# Swaps in a nanobody against Acinetobacter TusB/DsrH

The target is the sulfur relay protein TusB/DsrH from Acinetobacter.

Target sequence: MENQIYLIQSDYLKTQIHLSSLSQIADKTDPIILMGEAALHYNSSSLHIFENVYVLQADKLLVNMEMLPSNLKFIDYQQFAKIILQSKHCIRLN

Starting nanobody, numbered sequentially along the chain: QVQLVESGGGLVQVGGSLRLSCVVSGSNFSEDSVGWYRQAPGKRREMVADISSSGLINYAGSVKGRFTISRDNAKKTSYLQMNNVKPEDTGVYYCRLGLIPSYWGQGTQVTVSS

The predicted pose of the binder on its target:
Amino acid sequence: MENQIYLIQSDYLKTQIHLSSLSQIADKTDPIILMGEAALHYNSSSLHIFENVYVLQADKLLVNMEMLPSNLKFIDYQQFAKIILQSKHCIRLN
Amino acid sequence: QVQLVESGGGLVQVGGSLRLSCVVSGSNFSEDSVGWYRQAPGKRREMVADISSSGLINYAGSVKGRFTISRDNAKKTSYLQMNNVKPEDTGVYYCRLGLIPSYWGQGTQVTVSS
């Protein structure tokens, strides 16, 4: 089965709206990748249902490591590229 | 075909140590992330630790400082060293290879007793 990958590249306020929508449409196994300002939502309750939440290592400073949710992990650009290149279904929300 | 076999689980006393192993066959192990997840009864499977092909390591906050993940690419093996174990560490521990796609092992039971 192929996963739907969600890239969230929106500003802080739009990201709140996107995460609310994702809780209704995405499968809990679908990867959610928070990029840029979207990473500021790393501890959002809308994300808790998802098994695979990723933040780029380059955005690590936007995340409070002491409050890191158990379903969130950091990925490097090599892992990010593999995810994108091996995916047939990627939706960007910006 | 990709196969992952976990071993090293068992009964361990609170404060003790245990080392889990995951042997991978049928893949180019060195090019993928490998990680450890755990699941207690009635709970969802959660990430414990993972290590990327480039050496980026993630730990769950609940195990940081107590558990150590490592990999040996020549042996296609990942290790999870579990130190100072607590009752909440009880569960089935699964090895995961890759992110997308990912492959899972059958799991090995870890039980922490007082």

All structures and effects on binding here are computed predictions, presumably reasonable guesses but not measurements.

## Mutant 1: threonine in place of Ser33, valine in place of Ile100

Once these swaps are introduced, the nanobody is predicted to bind more tightly. In CDR1, Thr33 hydrogen-bonds to target Gln79, which serine only grazes. In CDR3, the shorter valine keeps target Ile83 but loses Ile5 and Pro31. The new bond may outweigh the lost packing, though neither swap is tested alone. This mutant becomes the reference.

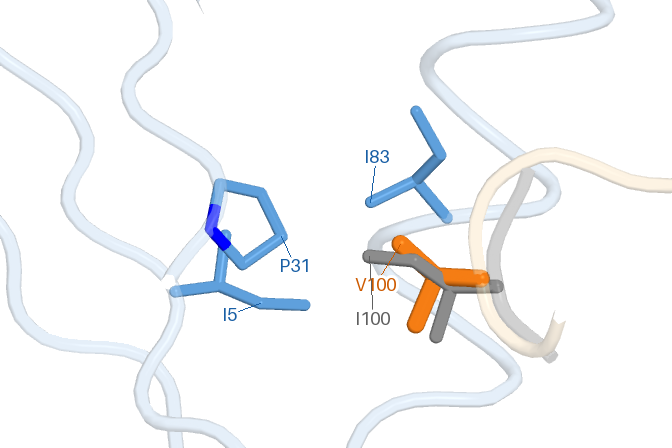
Valine in place of Ile100 beside target Ile5, Pro31 and Ile83, with the old side chain gray, the new one orange and target residues blue. Here and below, any dashes link polar atoms that lie close in one sampled model; the text counts only contacts that most of the models share.

## Mutant 2: asparagine in place of Asp50, arginine in place of Leu56

Relative to the reference, this CDR2 pair is predicted to strongly disfavor complex formation, and no reliable pose emerges. Neutral asparagine cannot keep Asp50's salt bridge to target Lys73, while arginine brings a charge where leucine rests against target Gln57, Phe74, Ile75 and Asp76. Either could be responsible.

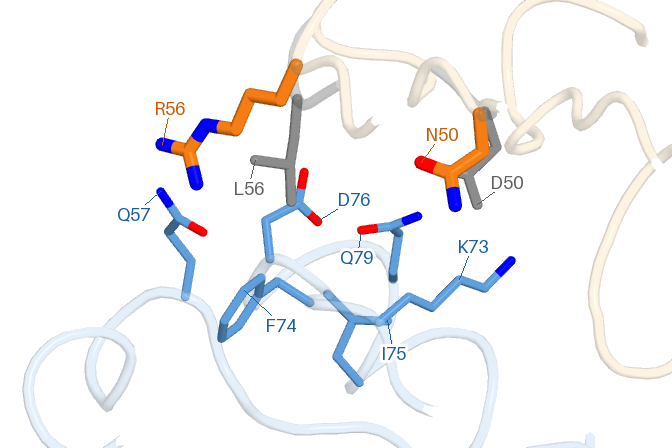
Arg56 and Asn50 overlaid on the reference pose, near target Lys73, Ile75 and Asp76.

## Mutant 3: tyrosine in place of Glu31, arginine in place of Ser52

These swaps appear highly detrimental to predicted binding, leaving the nanobody's placement uncertain. In the reference, Glu31 has a backbone hydrogen bond with target Lys82, and Ser52 bonds to target Asp76 while lying against Gln79. Arginine could complement aspartate's charge but may be too bulky here.

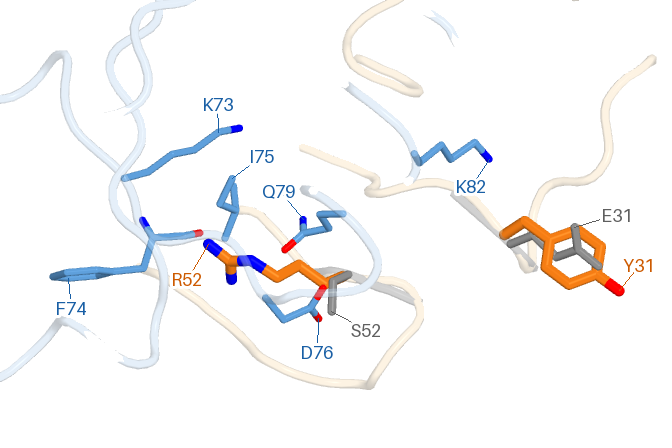
Arg52 and Tyr31 overlaid on the reference pose, near target Asp76, Gln79 and Lys82.

## Mutant 4: glutamine in place of Ser53, leucine in place of Ser54

As far as modelled binding goes, this CDR2 pair is roughly neutral. Gln53 turns a marginal contact with target Gln78 into a hydrogen bond. Leu54 leans on that same glutamine but gives up serine's bond to target Asp76. Gain and loss may cancel, and the reference stays.

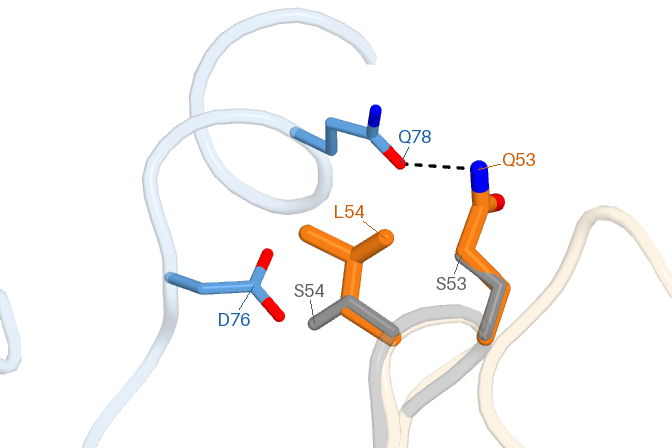
Leu54 and Gln53 replacing serines beside target Asp76 and Gln78.

## Mutant 5: glutamine in place of Asp32, tyrosines in place of Ser54 and Leu56

Within the binder, these changes sharply decrease predicted affinity, and no dependable complex results. Glutamine removes the charge that pairs Asp32 with target Lys82. The two rings may also crowd CDR2 where Ser54 and Leu56 meet target Asp76.

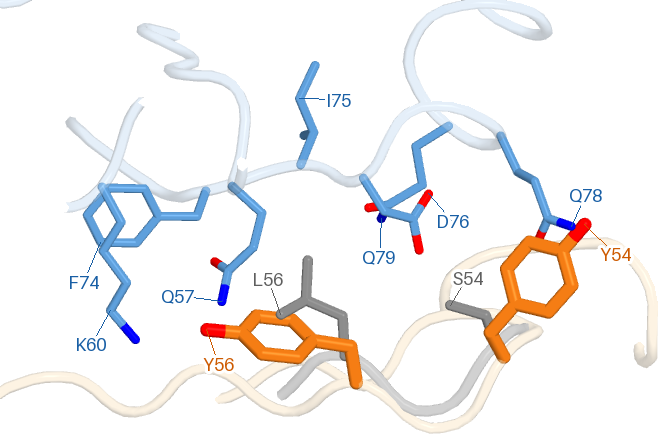
Tyr56 and Tyr54 overlaid on the reference pose, near target Ile75, Asp76 and Gln78.

## Mutant 6: aspartate in place of Glu31, glutamate in place of Asp32, glycine in place of Ser52

With these swaps in, the nanobody is expected to be a tighter binder. Glu32 preserves the salt bridge to target Lys82, but Asp31 loses the backbone bond to it. Gly52 gives up the bond to target Asp76 and scarcely reaches Gln79. These contacts do not explain the gain, though glycine might let CDR2 settle more comfortably. All three swaps enter the reference.

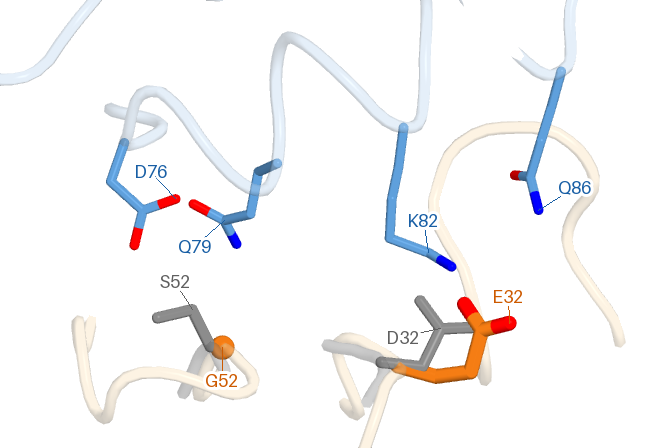
Gly52 and Glu32 replacing serine and aspartate, near target Asp76, Gln79 and Lys82.

## Mutant 7: arginine in place of Thr33, isoleucine in place of Asp50, tyrosine in place of Asn58

Against the new reference, this trio seems to strongly disfavor the modelled complex, whose geometry becomes unreliable. Three polar links to the target are at stake: Thr33 to Gln79, Asp50 to Lys73, and Asn58 to the Phe74 backbone. Isoleucine cannot pair with lysine, and the two larger side chains may misplace their bonding groups.

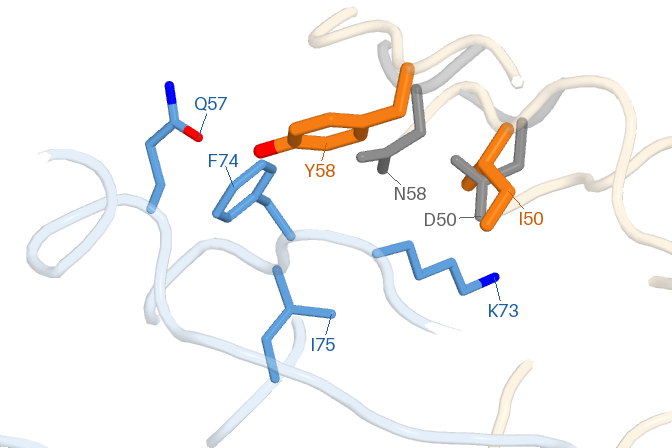
Tyr58 and Ile50 overlaid on the reference pose, near target Lys73 and Phe74.

## Mutant 8: aspartate in place of Glu32, histidine in place of Ser53, tryptophan in place of Asn58

The combination appears very detrimental to computed binding, with no trustworthy pose. Earlier references accommodate Asp32, so suspicion falls on the rings. They may disrupt the hydrogen bond Ser53 now makes to target Gln78 and the one from Asn58 to the target backbone.

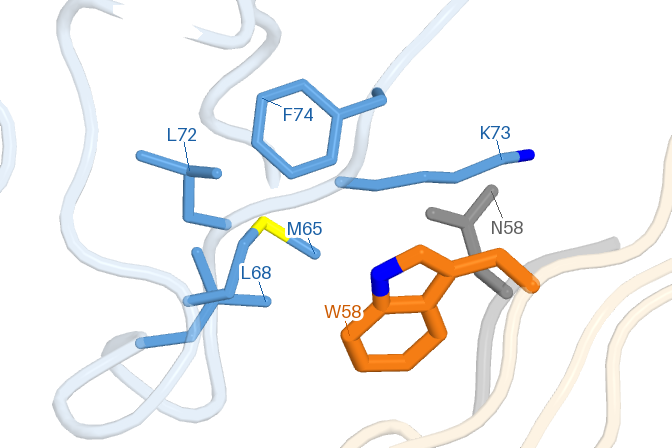
Tryptophan in place of Asn58, near target Leu72, Lys73 and Phe74.

## Mutant 9: asparagine in place of Ser54, phenylalanine in place of Asn58, valine in place of Leu99

For predicted binding, these swaps are severely detrimental, and the new contacts are uncertain. Phenylalanine's side chain cannot hydrogen-bond to the target backbone, and Asn54 may miss target Asp76. Valine may fall short of target Tyr54, Gln79 and Ile83, which Leu99 reaches from CDR3.

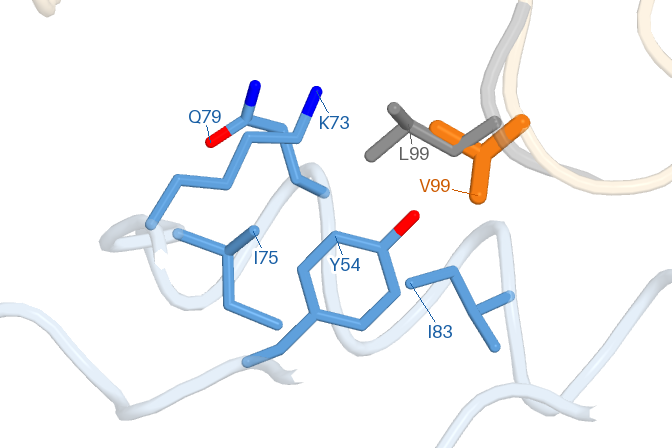
Valine in place of Leu99, overlaid on the reference pose near target Tyr54, Gln79 and Ile83.

## Mutant 10: isoleucine in place of Ser53, valine in place of Leu56, leucine in place of Val100

These changes greatly lower the binder's expected affinity and yield no convincing arrangement. Isoleucine lacks the hydroxyl for bonding to target Gln78. The other swaps stay hydrophobic but alter shape, perhaps spoiling the fit of position 56 against target Ile75 and Asp76, or of position 100, now against both Ile5 and Ile83.

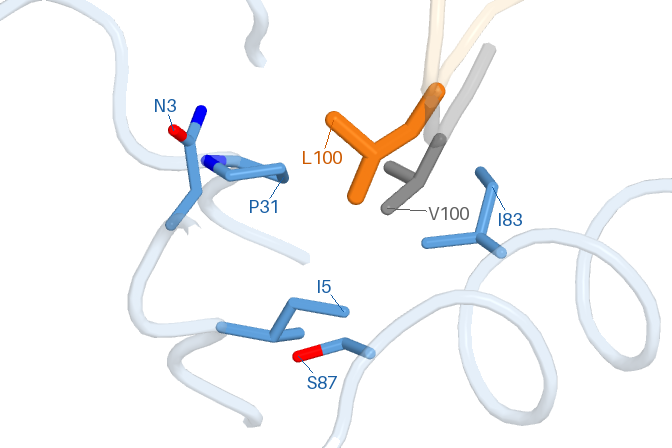
Leucine in place of Val100, near target Ile5, Pro31 and Ile83.

## Mutant 11: phenylalanines in place of Asp31 and Leu99

Once both rings are introduced, the nanobody is predicted to bind far more weakly. Position 31 still only brushes target Lys82. Phe99 keeps leucine's partners and adds target Lys73 and Ile75, but neighboring Val100 trades target Ile83 for Ser87. The ring may push CDR3 out of its hydrophobic seat despite touching more, and the lost charge at 31 may also matter.

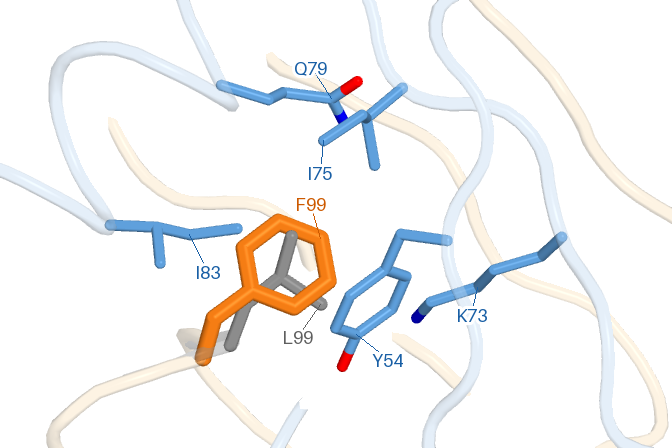
Phenylalanine in place of Leu99, near target Tyr54, Lys73, Ile75 and Ile83.

## Mutant 12: serines in place of Thr33 and Gly52

Relative to the reference, restoring these serines is predicted to disfavor complex formation. Ser33 keeps the hydrogen bond to target Gln79, Ser52 presses closer to that residue, and Asp31 gains a backbone bond with target Lys82. The contacts do not account for the decline, which suggests that Thr33, Gly52 or both contribute to the earlier gains.

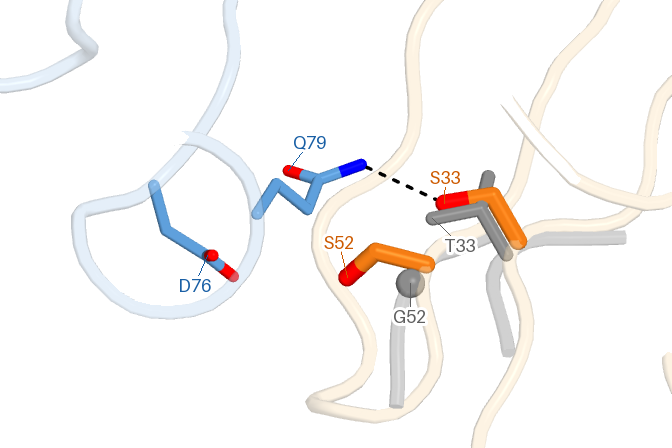
Serines in place of Gly52 and Thr33, beside target Asp76 and Gln79.

## Mutant 13: alanine in place of Gly52, asparagine in place of Ser54, isoleucine in place of Val100

These modest enlargements appear highly detrimental to predicted binding, and the pose becomes doubtful. Ile100 fits in the starting design, so CDR2 is the likelier cause. Alanine restricts the backbone near target Gln79, and asparagine may lose serine's bond to target Asp76.

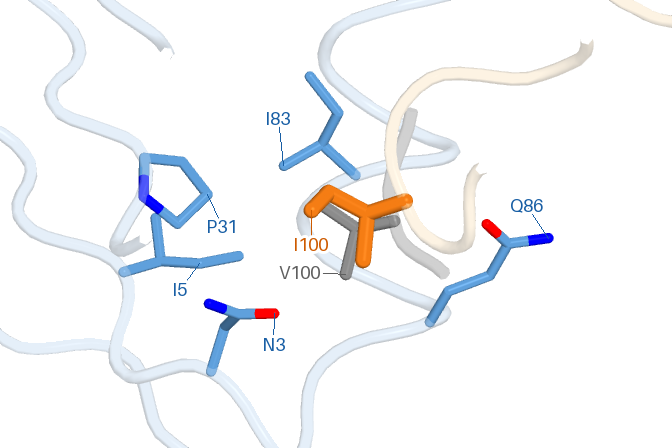
Isoleucine in place of Val100, near target Ile5, Pro31 and Ile83.

## Mutant 14: tyrosine in place of Gly52, aspartate in place of Ser53, asparagine in place of Leu99

As far as computed binding goes, this set is very harmful, leaving no credible complex. Tyrosine may not fit glycine's space, and polar asparagine is a poor match for target Tyr54 and Ile83. Any effect of Asp53 on the bond to target Gln78 cannot be separated out.

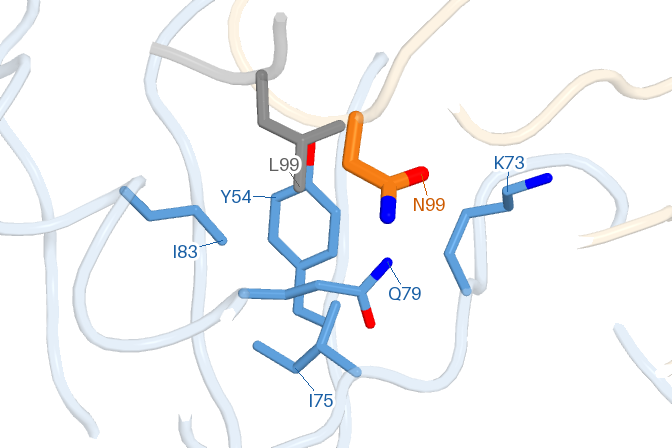
Asparagine in place of Leu99, near target Tyr54, Gln79 and Ile83.

## Mutant 15: glutamate in place of Asp50, aspartate in place of Ser53

Within the binder, these changes increase predicted affinity. Asp53 keeps the hydrogen bond to target Gln78, though near the like charge of Asp76, and Glu50 loses the salt bridge to target Lys73. Elsewhere, Asp31 gains a backbone bond with target Lys82, and framework Arg44 bonds to the backbone of target Ile49. A small shift across the interface may outweigh the local costs. Both swaps join the reference.

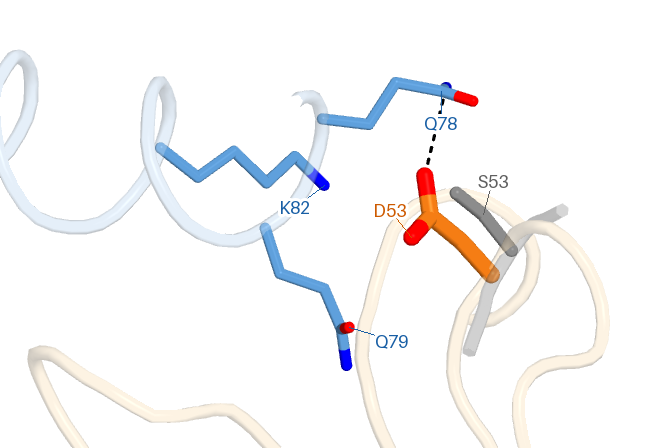
Aspartate in place of Ser53, near target Gln78, Gln79 and Lys82.

## Mutant 16: isoleucine in place of Gly52, glutamate in place of Asp53, tryptophan in place of Leu99

Compared with the updated reference, these swaps are predicted to heavily disfavor association, and no clear binding mode remains. All add bulk, which may crowd the target at Gln79, at Gln78, or where Leu99 meets Tyr54 and Ile83.

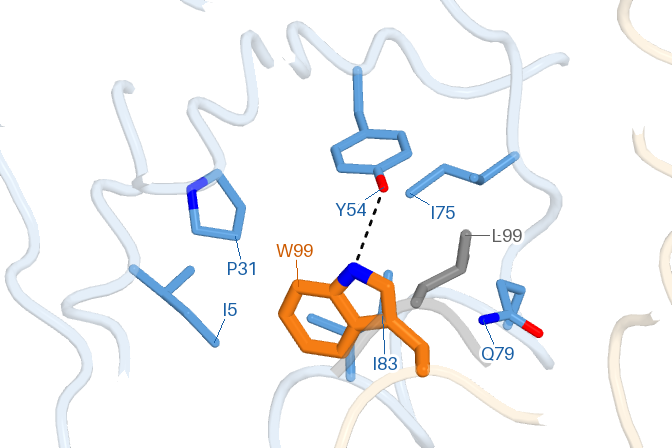
Tryptophan in place of Leu99, near target Tyr54, Ile75 and Ile83.

## Mutant 17: serine in place of Leu56, phenylalanine in place of Leu99, isoleucine in place of Val100

This trio appears severely detrimental to modelled binding, with an unresolved interface. Serine removes most of the surface covering target Ile75 and Asp76, while both CDR3 residues grow around target Ile83. Phe99 is shared with mutant 11, making it a plausible contributor.

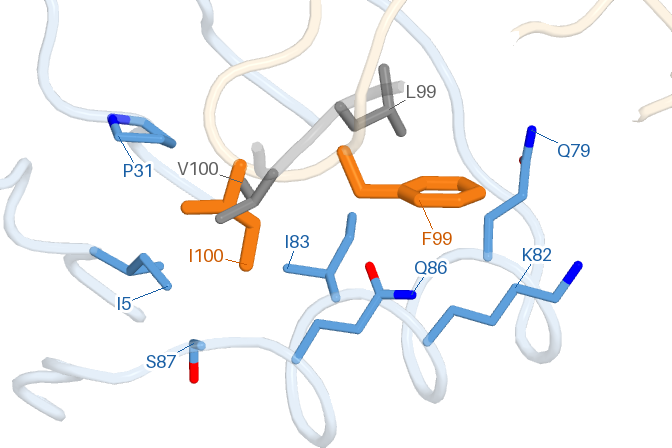
Phe99 and Ile100 replacing leucine and valine, near target Ile5, Pro31 and Ile83.

## Mutant 18: tyrosine in place of Leu56, valine in place of Arg96

Where expected binding is concerned, this pair is strongly detrimental, and the nanobody cannot be placed reliably. Valine removes a CDR3 positive charge near target Lys73, but also the group that bonds to target Asn52. That loss, or tyrosine's bulk against target Ile75, may exceed any relief from repulsion.

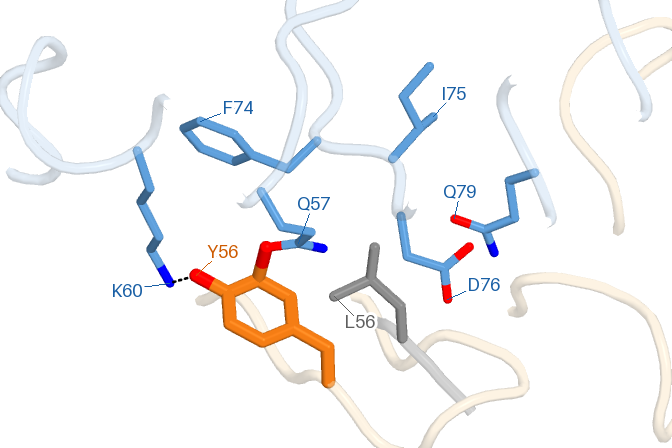
Tyrosine in place of Leu56, overlaid on the reference pose near target Ile75 and Asp76.

## Mutant 19: proline in place of Ser54, isoleucine in place of Leu99

Once these swaps are made, the nanobody is predicted to be a much weaker binder, without a settled pose. Proline constrains CDR2 and cannot donate a hydrogen bond to target Asp76. Isoleucine branches nearer the backbone than leucine and may fit target Tyr54 and Ile83 less well.

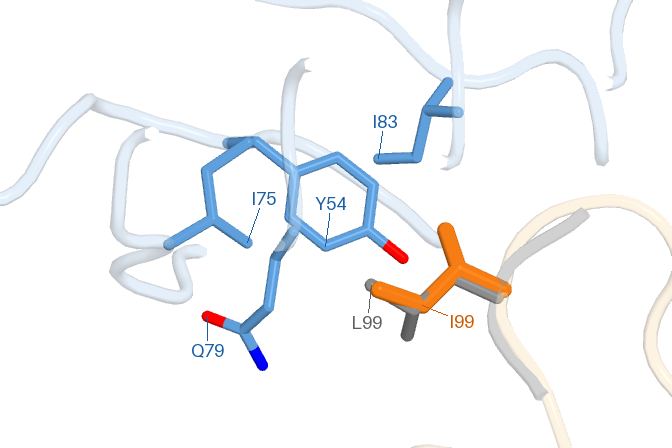
Isoleucine in place of Leu99, overlaid on the reference pose near target Tyr54 and Ile83.

## The final design and what the target wants

Mutant 15 is the best overall, with a confidently modelled interface and far better predicted binding than the start. It carries Asp31, Glu32, Thr33, Glu50, Gly52, Asp53 and Val100.

Final sequence: QVQLVESGGGLVQVGGSLRLSCVVSGSNFSDETVGWYRQAPGKRREMVAEIGDSGLINYAGSVKGRFTISRDNAKKTSYLQMNNVKPEDTGVYYCRLGLVPSYWGQGTQVTVSS

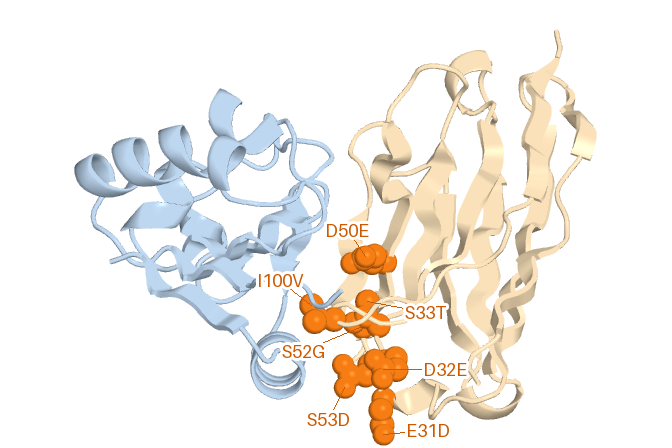
The final complex, with the target pale blue, the binder pale orange and side chains that differ from the start as orange spheres.

The predictions favor compact polar side chains facing target Asp76, Gln78 and Gln79, which hydrogen-bond to binder Ser54, Asp53 and Thr33 respectively. Every improvement keeps acids at binder positions 31, 32 and 50, near target Lys82 and Lys73, although the salt bridge from 50 seems dispensable.

Binder Asn58 bonds to the backbone of target Phe74, and Arg96 to target Asn52. The framework contributes too: Tyr37 and Met47 meet target Lys73, Arg44 holds the target backbone at His48 and Ile49, and Arg45 pairs with target Glu51.

For packing, the predictions favor moderately sized aliphatic residues: Leu56 against target Ile75, Leu99 against target Tyr54 and Ile83, and Val100 against target Ile5 and Ile83. They argue for glycine rather than bulk at binder position 52, and against rings at 58 or replacing either leucine, even conservatively. Because every mutant combines swaps, these preferences remain inferences about the individual positions.